Reading a glutaredoxin minibinder one side chain at a time

The starting design is a 73-residue minibinder that rests its first helix, a loop and two strands against a glutaredoxin from Actinomycetota. The structures here are computed, so read every effect on binding as a prediction rather than a measurement.

Target sequence: MRDGSVMEIVLLSQDHCKWCDDAKAILERITPAYPASFVVVDLDSAAGRELAARGGVLFPPGLFIDGDLFSYGRLSQRKLARELDQQLSNRDQR

Starting binder: RISRRERRRYRRAYYRVLREQGADPEDATILSATRSRRSGRVRLRVRLSNGSIYEIEIYRRRGRLRATARRLN

From the binder's helix, Arg4 pairs with target Asp44, Arg7 hydrogen-bonds to the target backbone, and Tyr10, Arg11, Tyr14 and Tyr15 cover a hydrophobic patch made of target Trp19, Leu58 and Phe59. The binder's acidic loop meets target Arg74, Arg78 and Lys79, while its strands lie against target Gly56, Leu58, Leu69 and Tyr72. Each step makes substitutions in the parent, meaning the best binder so far.

Step 1. After Arg7Phe, predicted affinity is much lower. Arg7 lies against target Leu43, Leu58 and Phe59 and hydrogen-bonds to the backbone of Val57 and Leu58. The variant cannot be placed reliably, perhaps because a phenyl ring cannot donate those bonds. Arg7 stays.

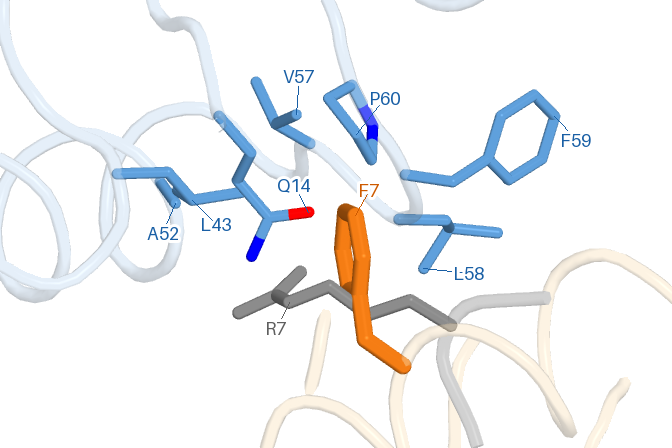
Arg7Phe near target Leu43, Val57, Leu58 and Phe59, with the old side chain gray, the new one orange and target residues blue. These views use one predicted model apiece and draw its polar contacts as dashes; the description keeps to bonds found in a majority of the models.

Step 2. When you put Glu26Asp into the binder, predicted affinity rises sharply. Both acids form a salt bridge with target Arg74, but Asp26 adds a backbone hydrogen bond to target Lys79. Binder Thr29 trades its bond to Lys79 for contact with target Phe70, and binder Arg1 and Arg4 gain contact with target Arg49 and a salt bridge to Asp15, respectively. The shorter side chain probably seats the loop better. This becomes the parent.

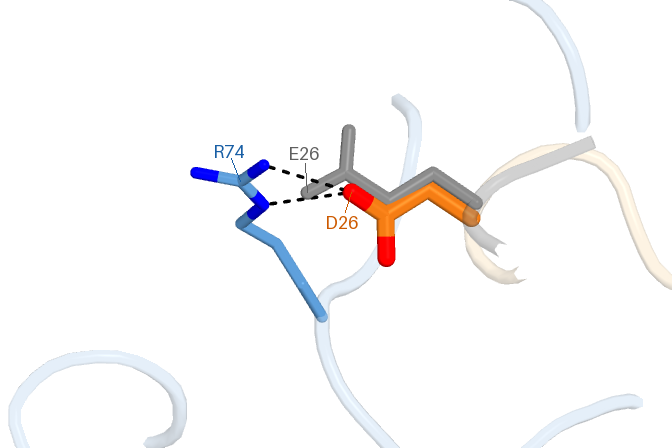
Glu26Asp beside target Arg74.

Step 3. The computed effect of Tyr10Leu, Arg11Val and Asp26Gly on target engagement is a large reduction. Position 10 lets go of target Leu58, position 11 leaves target Trp19 and Phe59, and Gly26 only grazes target Trp19 and Arg74, with no salt bridge. The binder sits differently, and no single loss can take the blame. The parent stands.

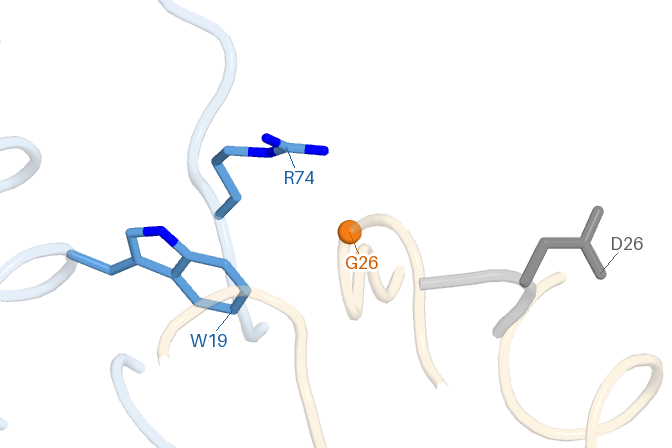
Asp26Gly near target Trp19 and Arg74, with the parent laid onto the variant's pose.

Step 4. Arg1Asp with Ile2Leu is predicted to make the binder more potent. Arg1 sat against target Arg49, positive beside positive, whereas Asp1 forms a salt bridge there. Leu2 just brushes target Leu58, where Ile2 had no lasting contact. Relief of repulsion seems the likelier cause, though the substitutions are not separated. Both carry forward.

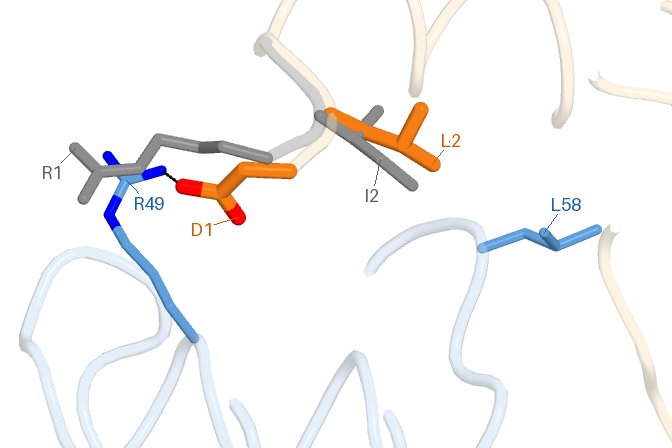
Arg1Asp and Ile2Leu with target Arg49 and Leu58.

Step 5. Calculations indicate that Arg7Ser, Arg11Met and Ile30Val strongly disfavor complex formation. Ser7 still reaches target Leu58 and Phe59 but loses Leu43 and the Val57 bond. Met11 keeps target Trp19 and Phe59, and Val30 keeps a backbone bond with target Phe70 but leaves Tyr72. Binder Asp26 and Ala33 also lose target Lys79 and Gly56, respectively. These losses plausibly add up, and the set is dropped.

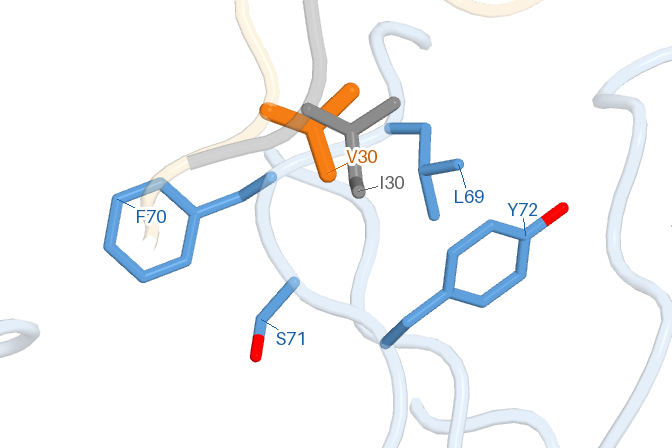
Ile30Val beside target Leu69, Phe70, Ser71 and Tyr72.

Step 6. After Arg4Glu and Tyr10Trp, modeled affinity is far lower. Arg4 had paired with target Asp15 and Asp44, which would likely repel glutamate, and tryptophan may crowd target Leu58, where Tyr10 rested. No dependable complex emerges to settle the question, and neither is kept.

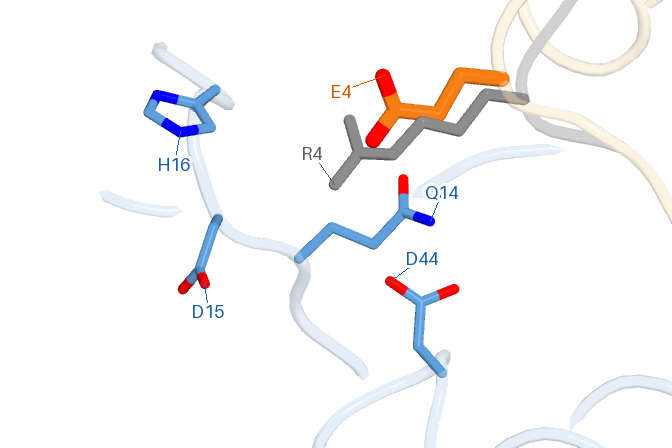
Arg4Glu near target Gln14, Asp15, His16 and Asp44.

Step 7. When you put Asp26Glu into the binder, predicted affinity falls steeply. Glu26 makes a salt bridge with target Arg74, but the backbone bond to target Lys79 goes, as do the links from binder Thr29 and Ile30 to target Phe70. This mirrors step 2 and suggests that one extra methylene unsettles the neighboring strand. Asp26 stays.

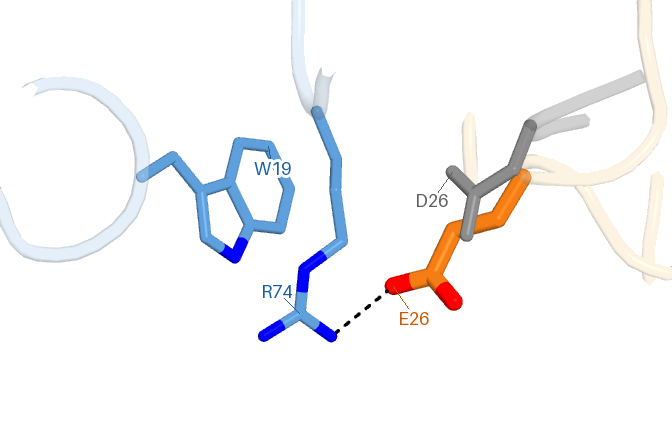
Asp26Glu with target Trp19 and Arg74.

Step 8. The computed effect of Asp1His, Arg11Gln and Thr29Val is improved engagement. His1 touches target Arg49 without the salt bridge, and Gln11 covers target Trp19 and Phe59 as arginine did. Val29 keeps target Phe70 and adds Lys79, while binder Asp26 regains a salt bridge to target Arg74 that the parent's model lacked. Better packing around the loop may outweigh the lost ion pair, but credit belongs to the trio, which forms the new parent.

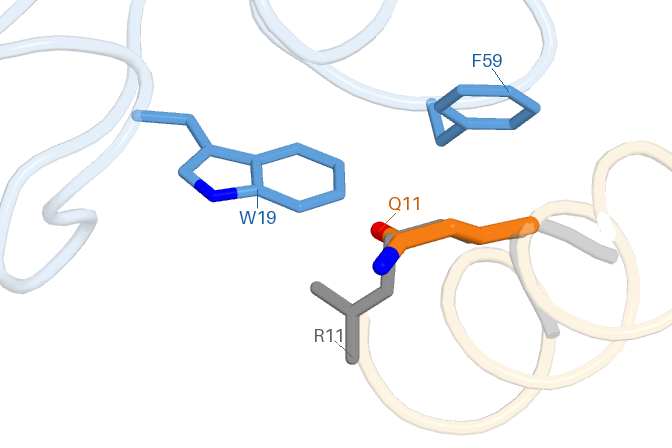
Arg11Gln beside target Trp19 and Phe59.

Step 9. Arg7His with Asp27Lys is expected to leave the binder much less potent. Histidine is probably too short to reproduce Arg7's bonds to the target backbone, and lysine reverses the charge of Asp27, which now pairs with target Arg82. The binding mode becomes uncertain, and both are discarded.

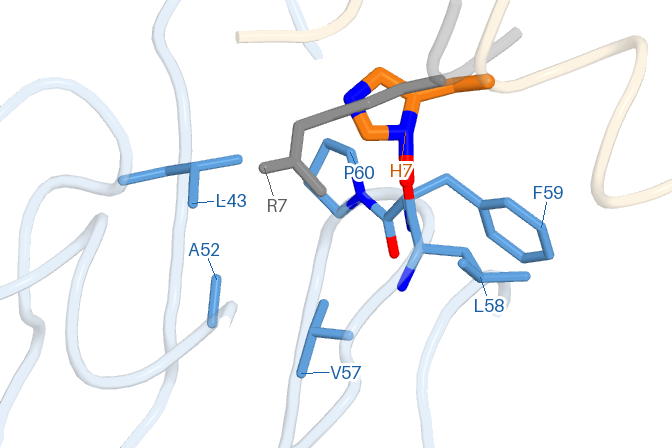
Arg7His near target Leu43, Val57, Leu58 and Phe59.

Step 10. Calculations indicate that Asp27Lys, Thr34Val and Arg35Leu weigh heavily against complex formation. Of the replaced residues, only Asp27 steadily touches the target, so its lost salt bridge is the natural suspect. There is no trustworthy pose to inspect, and the parent remains.

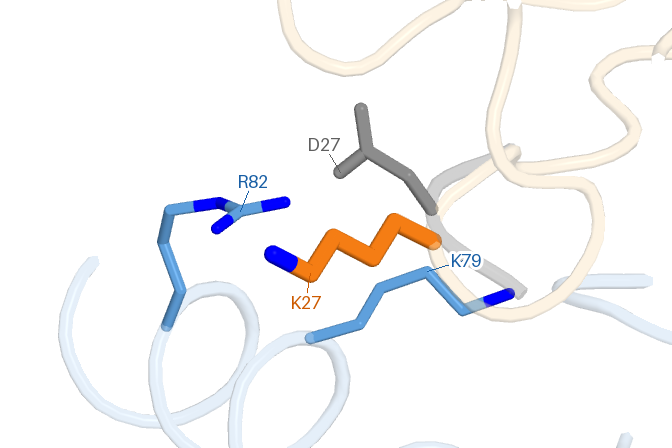
Asp27Lys near target Lys79 and Arg82, with the variant laid onto the parent's pose.

Step 11. After Arg7His and Ala33Gly, predicted affinity is much lower. Besides removing Arg7, the pair deletes the methyl group resting on target Gly56, and glycine may loosen the strand. The model finds no convincing placement, and neither carries forward.

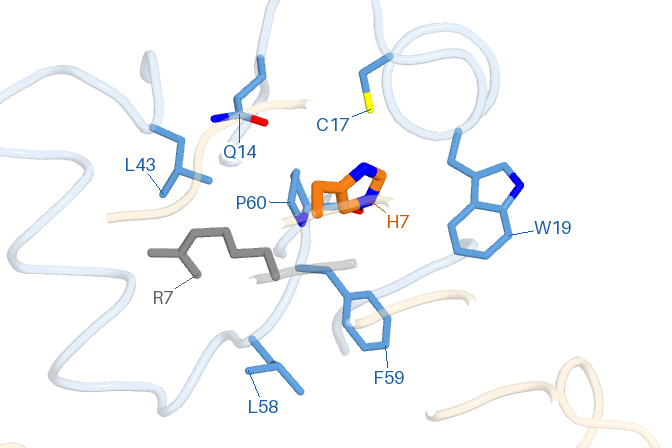
Arg7His with target Trp19, Leu43, Leu58 and Phe59.

Step 12. When you put Asp27Lys in alone, computed affinity drops sharply. The complex again becomes unreliable, so this substitution could by itself account for steps 9 and 10. A positive side chain facing target Arg82 presumably turns attraction into repulsion. Asp27 stays.

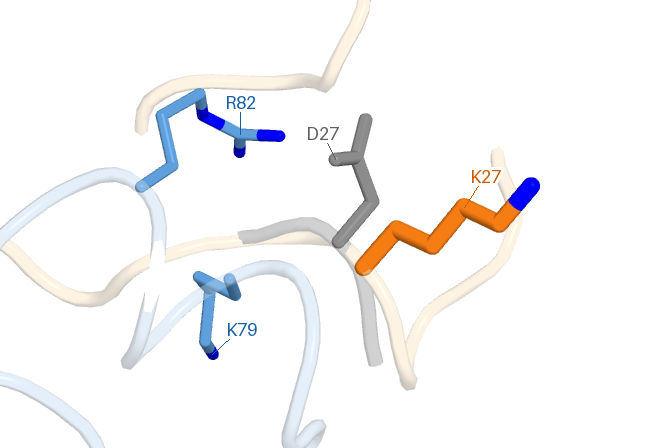
Asp27Lys beside target Lys79 and Arg82, overlaid on the parent's pose.

Step 13. With Thr34Val, predicted engagement is comparable to the parent's. Neither side chain holds a target contact, which makes this substitution an unlikely culprit in step 10. The parent keeps Thr34.

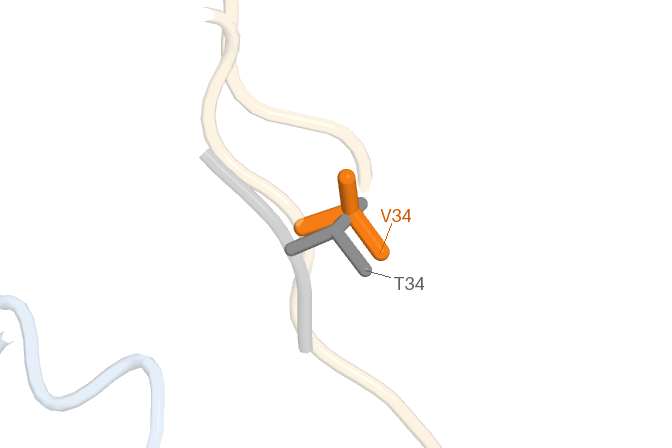
Thr34Val, with no target residue near enough to draw.

Step 14. Ala28Tyr is predicted to render the binder far less potent. Ala28 makes a backbone hydrogen bond to target Lys79, and a bulky ring may prevent that close approach, although the variant's placement is too uncertain to confirm a clash. Ala28 stays.

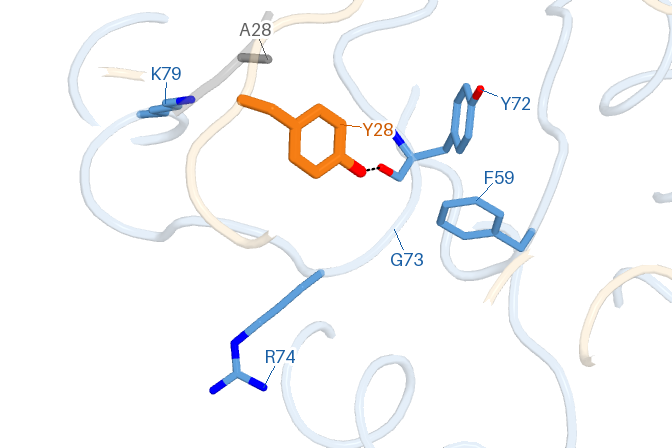
Ala28Tyr among target Phe59, Tyr72, Gly73, Arg74 and Lys79.

Step 15. Calculations indicate that Thr34Val with Leu44Pro strongly disfavors binding. Leu44 nestled against target Leu58 and Tyr72, while Pro44 scarcely reaches Tyr72. The binder shifts: its Val42 gains target Gly56, but its Tyr15 loses a bond to the target Arg74 backbone and its Val29 leaves target Phe70 and Lys79. Since Thr34Val alone was about neutral, the likely cause is proline, which fits poorly in strands. Both are dropped.

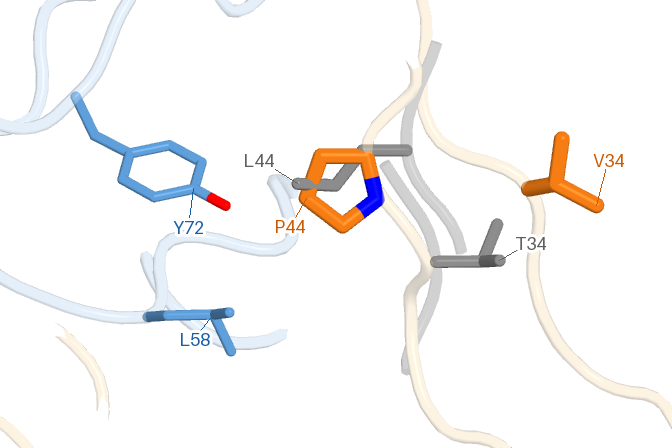
Leu44Pro and Thr34Val with target Leu58 and Tyr72.

Step 16. After Val29Ala, expected affinity is far lower. Valine spans target Phe70 and Lys79, and the alanine variant has no dependable pose. Threonine also supported a complex, so a branched side chain of about that size seems to matter. Val29 stays.

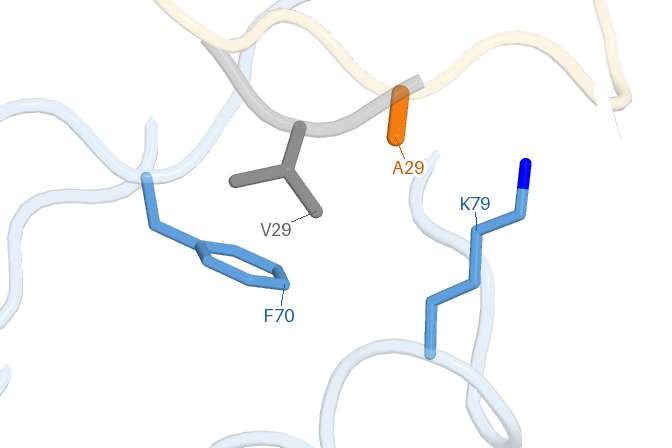
Val29Ala beside target Phe70 and Lys79.

Step 17. When you put His1Tyr and Tyr10Phe into the binder, predicted affinity falls a long way. The new rings still touch target Arg49 and Leu58, respectively, and binder Leu2 settles onto Leu58 too. Binder Arg7, however, exchanges its bonds to the target backbone for target Gln14 and Asp44. That may be the cost, as contacts at the substituted positions do not explain the drop. The parent stands.

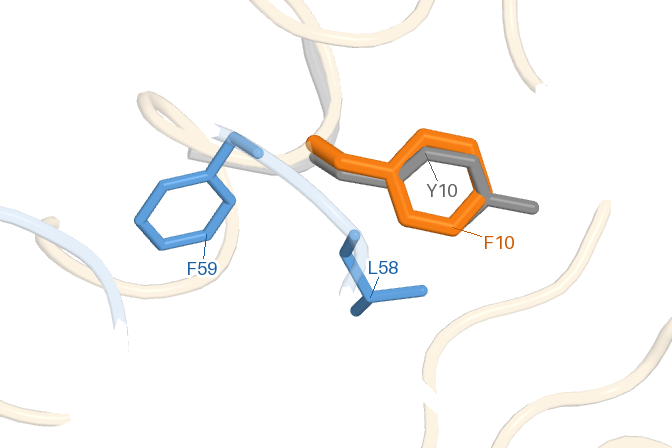
Tyr10Phe near target Leu58 and Phe59.

The best design overall comes from step 8 and carries Arg1His, Ile2Leu, Arg11Gln, Glu26Asp and Thr29Val relative to the start. It is predicted to bind far better than the starting design, with a confidently modeled interface.

Final binder: HLSRRERRRYQRAYYRVLREQGADPDDAVILSATRSRRSGRVRLRVRLSNGSIYEIEIYRRRGRLRATARRLN

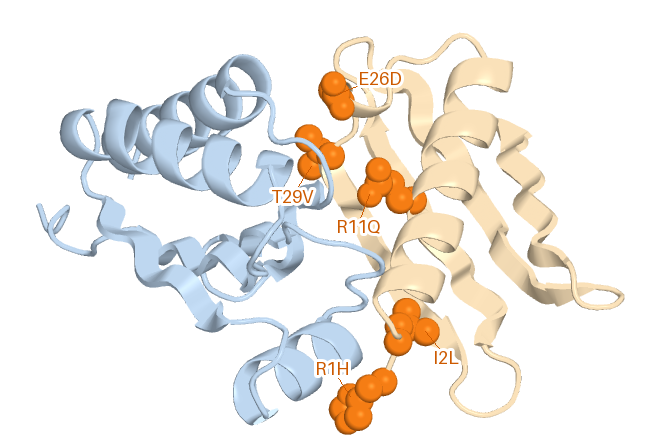
The final complex, with the target pale blue, the binder pale orange and side chains that differ from the start as orange spheres.

For this target, the predictions favor a binder helix with Arg7 bonded to the backbone of target Val57 and Leu58, Arg4 facing target Asp44, and tyrosines 10, 14 and 15 over the hydrophobic patch, where glutamine also serves at position 11. In the binder's loop they favor short acids at 26 and 27, facing target Arg74 and Arg82, and a small residue at 28. On its strands they favor hydrophobic Val29, Ile30 and Leu44 along target Leu69 to Tyr72. The evidence is cleanest at binder positions 7 and 26 to 29, each changed alone. The models argue against replacing Arg7, lengthening Asp26, adding a large ring at 28, shrinking Val29, putting proline at 44, or setting like charges opposite the target's charged residues.